The starting design was a 93-residue, mostly helical minibinder, modelled with a short strand paired along a strand of its target and one helix lying against the neighbouring surface. The target was a type II secretion system protein GspB C-terminal domain-containing protein from unclassified Candidatus Rokubacteria, possibly just one domain of it. All structures and outcomes here were predicted by computation, and binding was never measured.

Target sequence: MSTEPPAALGEALSNLKLEALVYSEEAPQRMVFINNQRYLEGQTIEGKVLVEKIIEEGAILSYQGRRFLLPVDQRSRLPAESIGSER

Starting binder sequence: NKIRREIKRRFKRFIEKNGLTEVLEAFSDMKISISSPELRKKVIESFLEILKRALKKKGIEIDEEFLELMKFLRKNGEEAFIFFQKYMERFRQ

Backbone model:
């Protein structure tokens, strides 16, 4: 397990939180909400981080020639209570 | 739930009246993961944009019926999100 990211990279990525993800087989309908902003594939976050690809598990981001998966934040408010029960 | 049934009725009627069945397929293929409930309204706005694009693609102008549907979905945003989420889950299996 790495103990410490490079300072510039860690700073660029440390405050990105993927809070909503809509995945579709149709690429123009894919979107992610990172830090309360909506991004489509090909758009950049703060002019620095490219949203290269959106997959079911999260967003593949590109920064300075390196790729990273930003997974969707898996916490829900309450698993059994939030939107309703399973049927 | 009465509100969710009314959302279903209005949405399906709108889709059928305007020949937008490809929108039903697009929604049924979507998978939504959301960790912040406050983003539900923003996701609903994105779904409304999909409907707008479908109307524009068919050369259909935004009319009063669509504006009333938008207003109803926005007013009932939590129930609208639940409707769309359950609709999508029904086709995911």

Binder K31, S33 and S35 made backbone hydrogen bonds with target Y23, L21 and E19, respectively. Binder K31 also formed a salt bridge with target E56, binder I34 rested on target A20, and the binder loop residue M30 lay against target V22 and Q29. From the binder's third helix, L39, K42 and V43 gathered around target F33, while S46 touched target M31 and hydrogen-bonded to R38. This sequence served as the initial working design.

The F81K substitution, in the binder's fifth helix, ranked far worse than the working design. The phenylalanine had no consistent contact with the target, yet with lysine the binder could not be placed reliably. Swapping an aromatic ring for a charge may have disturbed the binder's own packing.

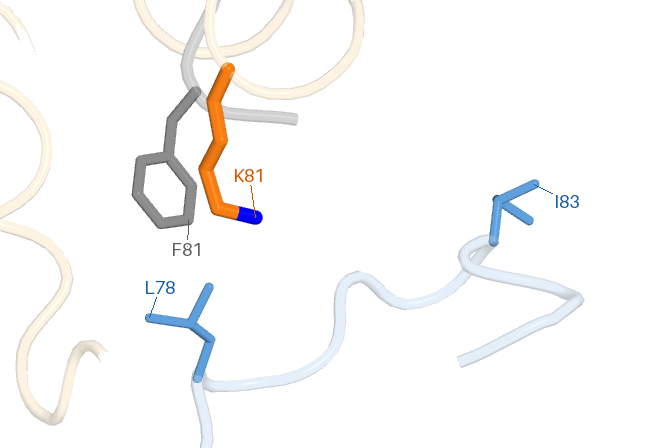
F81K near target L78 and I83, with the old side chain in gray, the new one in orange and target residues in blue. Each close-up shows one of several predicted models, with close polar atoms joined by dashes; the text goes by what most predictions agree on, which may be fewer bonds.

S33Y, in the binder strand, ranked about level with the working design. Tyrosine kept the backbone bond to target L21 and the contact with V72, and also reached E19, A20 and D73. Losses elsewhere, including binder V43 against target F33, may have offset the added packing.

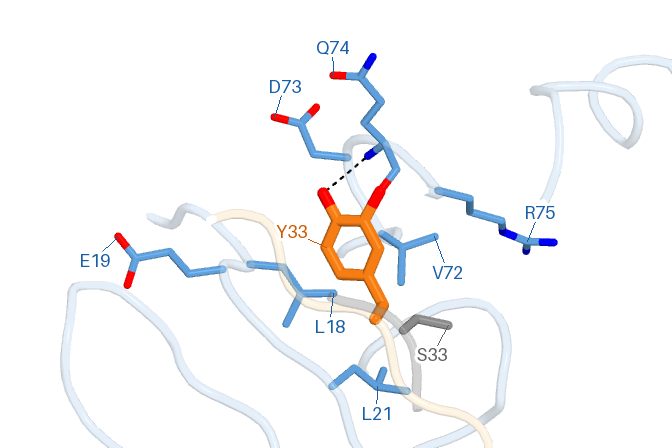
S33Y with target L18, E19, L21 and V72 to R75.

In the loop after the strand, S35N was predicted to leave binding essentially unchanged. Asparagine retained the backbone pairing with target E19 and hydrogen-bonded to the backbone of L18 and V72, but lost serine's contact with D73. New hydrogen bonds often gain little because they replace bonds to water, which may have applied here.

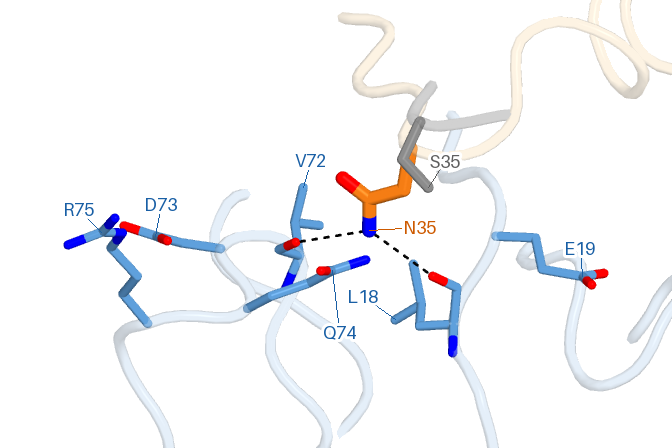
S35N beside target L18, E19 and V72 to R75.

F14Y, in the first helix, performed much like the working design in silico. Neither ring made a lasting contact with the target, so the added hydroxyl presumably mattered little to the interface.

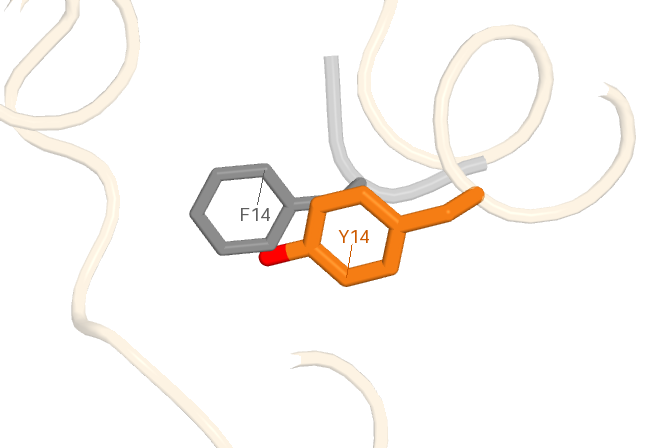
F14Y, with no target residue close enough to be drawn.

Back in the strand, S33F was expected neither to help nor to hurt. The new ring lay against target V72, D73 and S76, and the backbone bond to L21 held, but binder I34 and V43 lost their contacts with target A20 and F33. As with tyrosine, a larger side chain seemed to redistribute packing without improving it.

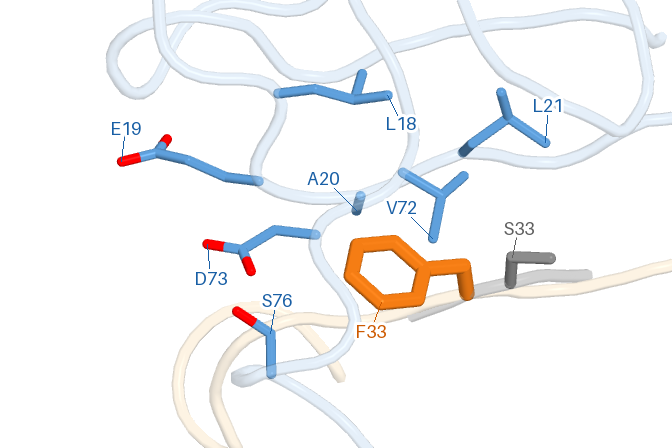
S33F among target L18 to L21, V72, D73 and S76.

The I34Y variant, one position along the strand, ranked about the same as the working design. Where isoleucine had touched target A20, tyrosine lay against E19, V72, D73 and S76 and hydrogen-bonded to the backbone of the latter two. The strand pairing also rearranged, with binder Y34 bonding to target L21 and binder S36 replacing S35 opposite target E19. The ring was apparently accommodated at no net gain.

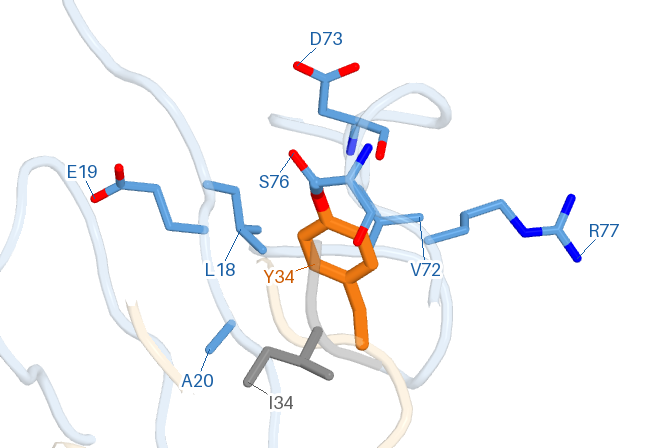
I34Y with target L18 to A20, V72, D73, S76 and R77.

I34H underperformed the working design in silico. In place of a complex with isoleucine on target A20, the prediction gave no dependable arrangement, leaving no new contacts to interpret. Since tyrosine had been tolerated, bulk alone was an unlikely cause.

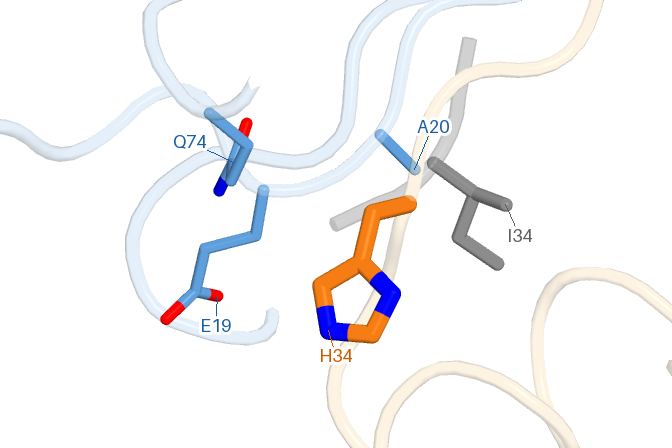
I34H near target E19, A20 and Q74.

S46F, in the third helix, was predicted to improve binding greatly. Serine had touched target M31 and hydrogen-bonded to R38, whereas phenylalanine spread across Q29, M31, R38 and L40. Methionine, leucine and the carbon chains of glutamine and arginine offer a broad nonpolar surface. Covering it probably outweighed the loss of serine's hydrogen bond and of others nearby, such as that from binder K42 to target N36. S46F was carried into the working design.

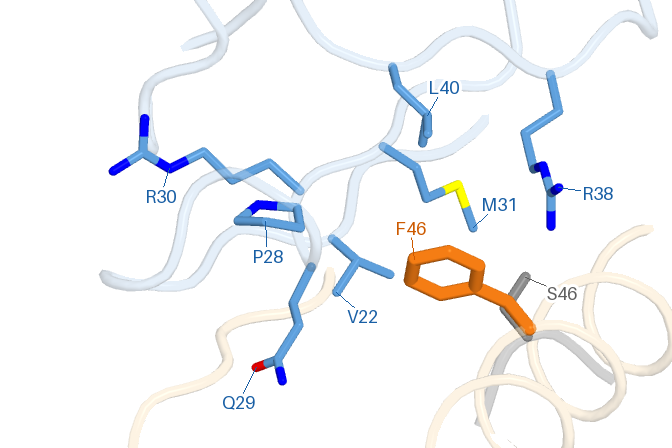
S46F against target V22, P28 to M31, R38 and L40.

About a helical turn further on, E49N ranked worse than this new working design. Glutamate had formed a salt bridge with target R38, while the shorter, neutral asparagine found no stable partner. Binder F46 also lost contact with R38, suggesting that the salt bridge helped hold the arginine against the ring.

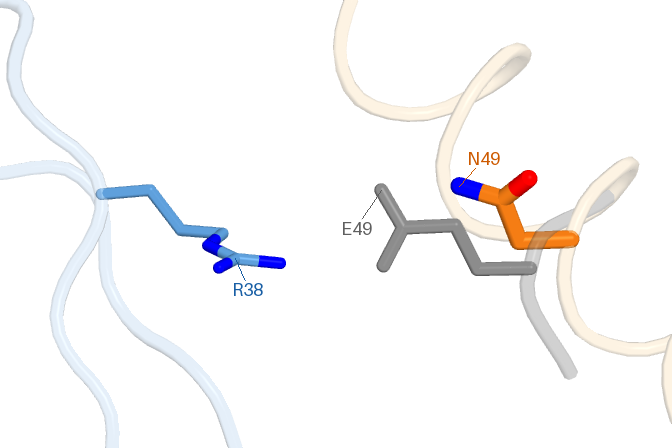
E49N and target R38.

V43M, in the same helix, was expected to hurt. Valine had rested on target M31, and methionine extended to V22 and F33 as well. However, binder F46 came away from target R38, and binder I50 from target Q29. The longer side chain may have gained its contacts at the expense of the helix's fit further along.

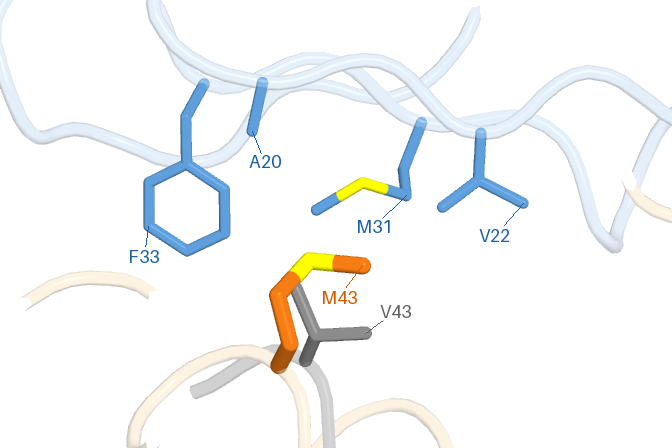
V43M facing target A20, V22, M31 and F33.

The E49W variant underperformed the working design by a wide margin in silico. Tryptophan still lay against target R38 but could not replace the salt bridge. Taken with asparagine, this suggested that the position's value lay in its negative charge, and that simply touching the arginine was not enough.

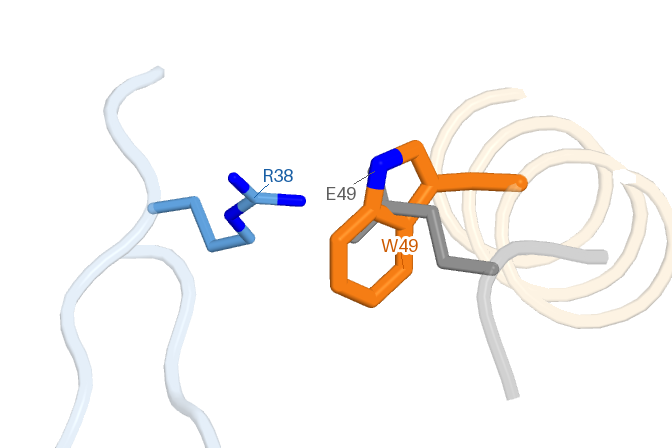
E49W beside target R38.

I50L, also in the third helix, made no appreciable difference to the ranking. Both isomers sat against target Q29 and the other contacts were unchanged, so the site appeared indifferent to where the side chain branched.

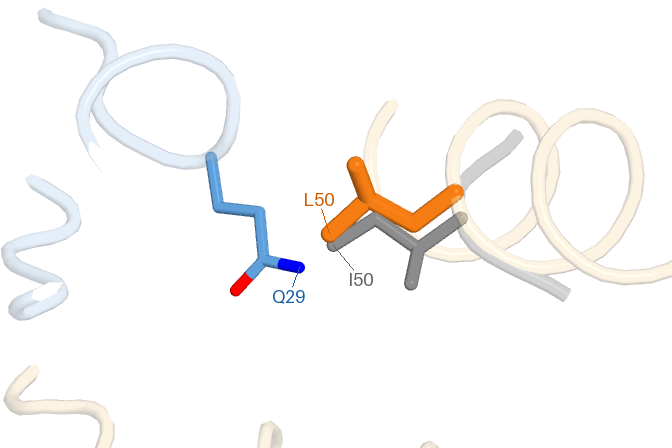
I50L next to target Q29.

In the fifth helix, K86Y was predicted to have little effect on binding. Neither lysine nor tyrosine engaged the target consistently in this design, which probably explained why losing the charge mattered so little.

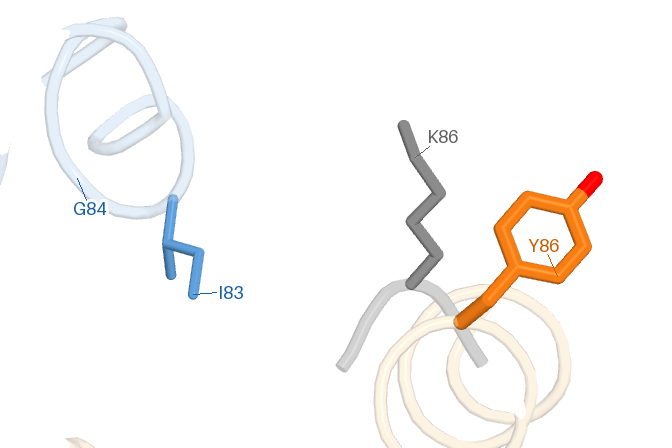
K86Y near target I83 and G84.

M30H, in the loop leading into the strand, was predicted to impair binding. Histidine kept methionine's contacts with target V22 and Q29, reached S24 and added a hydrogen bond to Q29. These contacts did not explain the decline, though partly burying a more polar side chain may have carried a cost.

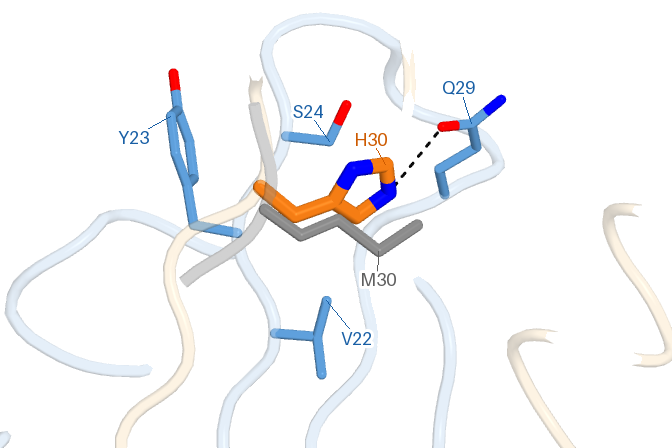
M30H with target V22, Y23, S24 and Q29.

The strand substitution I34A outperformed the working design in silico. Isoleucine had pressed on target A20, whereas alanine only grazed E19, A20, S76 and I83. Elsewhere, binder R4 gained a salt bridge with target E81, binder I32 met target V22, and binder M30 moved from target V22 to S24. Binder K31 lost its salt bridge with target E56, and binder S33 its contact with target V72. Given that neither tyrosine nor histidine had helped, a small side chain may have let the surrounding surfaces settle together. I34A joined S46F in the working design.

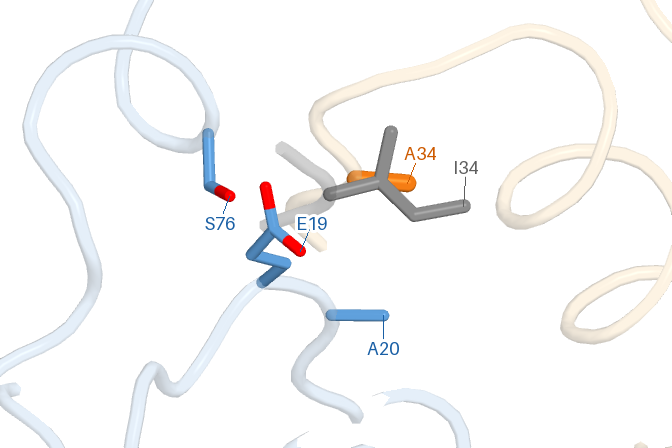
I34A near target E19, A20 and S76.

E78I, in the fifth helix, ranked far below the updated working design. Glutamate's salt bridge with target R87 gave way to nonpolar contact with L78. The binder shifted on the target, and the salt bridge from binder R4 to target E81 also disappeared. The glutamate had probably helped position the binder against the target's C-terminal region.

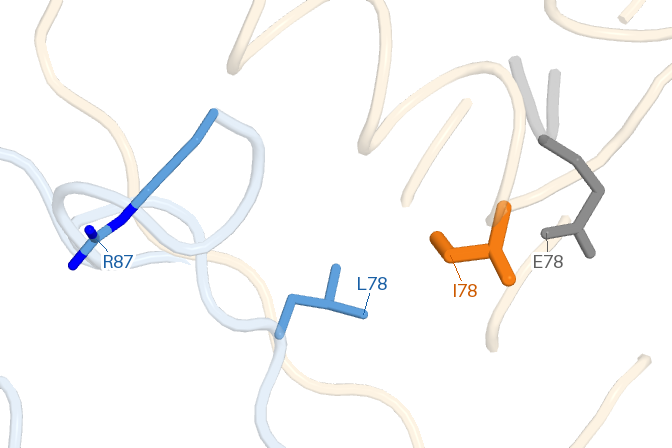
E78I with target L78 and R87.

F46L, in the third helix, was expected to hurt severely. In the working design, phenylalanine spanned target V22, Q29, M31, R38 and L40, but leucine reached only V22 and M31. The binder moved, and its R4 lost the salt bridge with target E81. With both serine and leucine ranking far below phenylalanine, the patch seemed to need a broad, flat side chain as well as a nonpolar one.

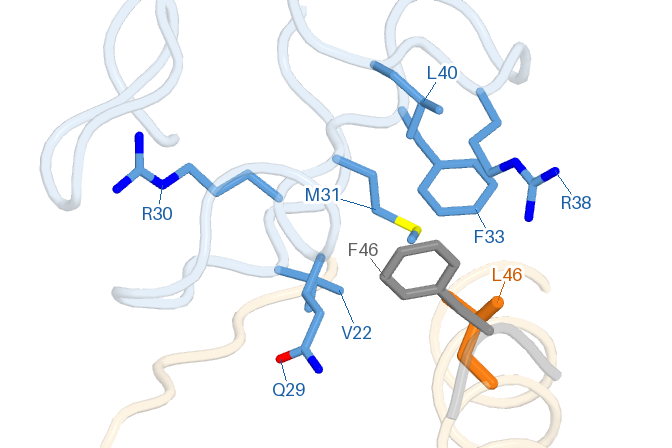
F46L against target V22, Q29 to M31, F33, R38 and L40.

The best design overall carried I34A and S46F, and it ranked far better than the starting design, with a confidently predicted interface.

Final binder sequence: NKIRREIKRRFKRFIEKNGLTEVLEAFSDMKISASSPELRKKVIEFFLEILKRALKKKGIEIDEEFLELMKFLRKNGEEAFIFFQKYMERFRQ

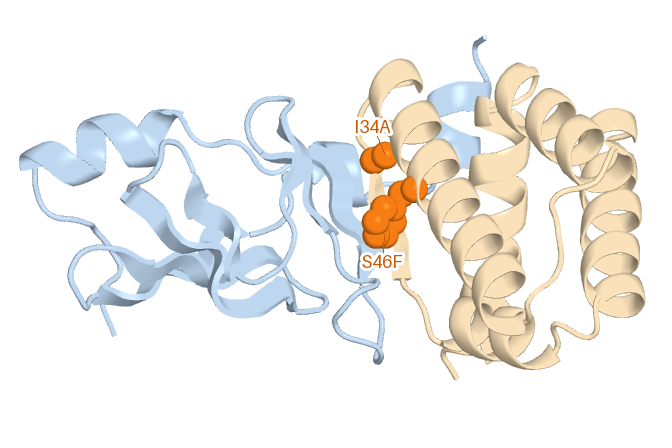
The whole final complex, with the target in pale blue, the binder in pale orange and the side chains changed by I34A and S46F as orange spheres.

For this target, the predictions favored a binder that paired its backbone at positions 31, 33 and 35 with target Y23, L21 and E19, and laid a helix over the nonpolar surface around target V22, M31, F33 and L40. Binder L39, V43, F46 and F47 supplied much of that cover. Position 46 did best with an aromatic ring, position 43 preferred compact valine to methionine, and position 50 accepted either isoleucine or leucine. In and beside the binder strand, small alanine was preferred at 34 and methionine ranked above histidine at 30.

Around this core, the predictions favored acidic side chains at binder 49 and 78, opposite target R38 and R87. In the final model, binder F81 and I82 also lay against target A80, and binder R4 and K86 formed salt bridges with target E81, although K86 had been replaceable before I34A. The changes to avoid were removing either glutamate, replacing the ring at 46 with something smaller, putting histidine at 30 or 34, and putting lysine at binder 81. Larger side chains at binder 33 and 35 reached more of the target without any predicted gain in binding.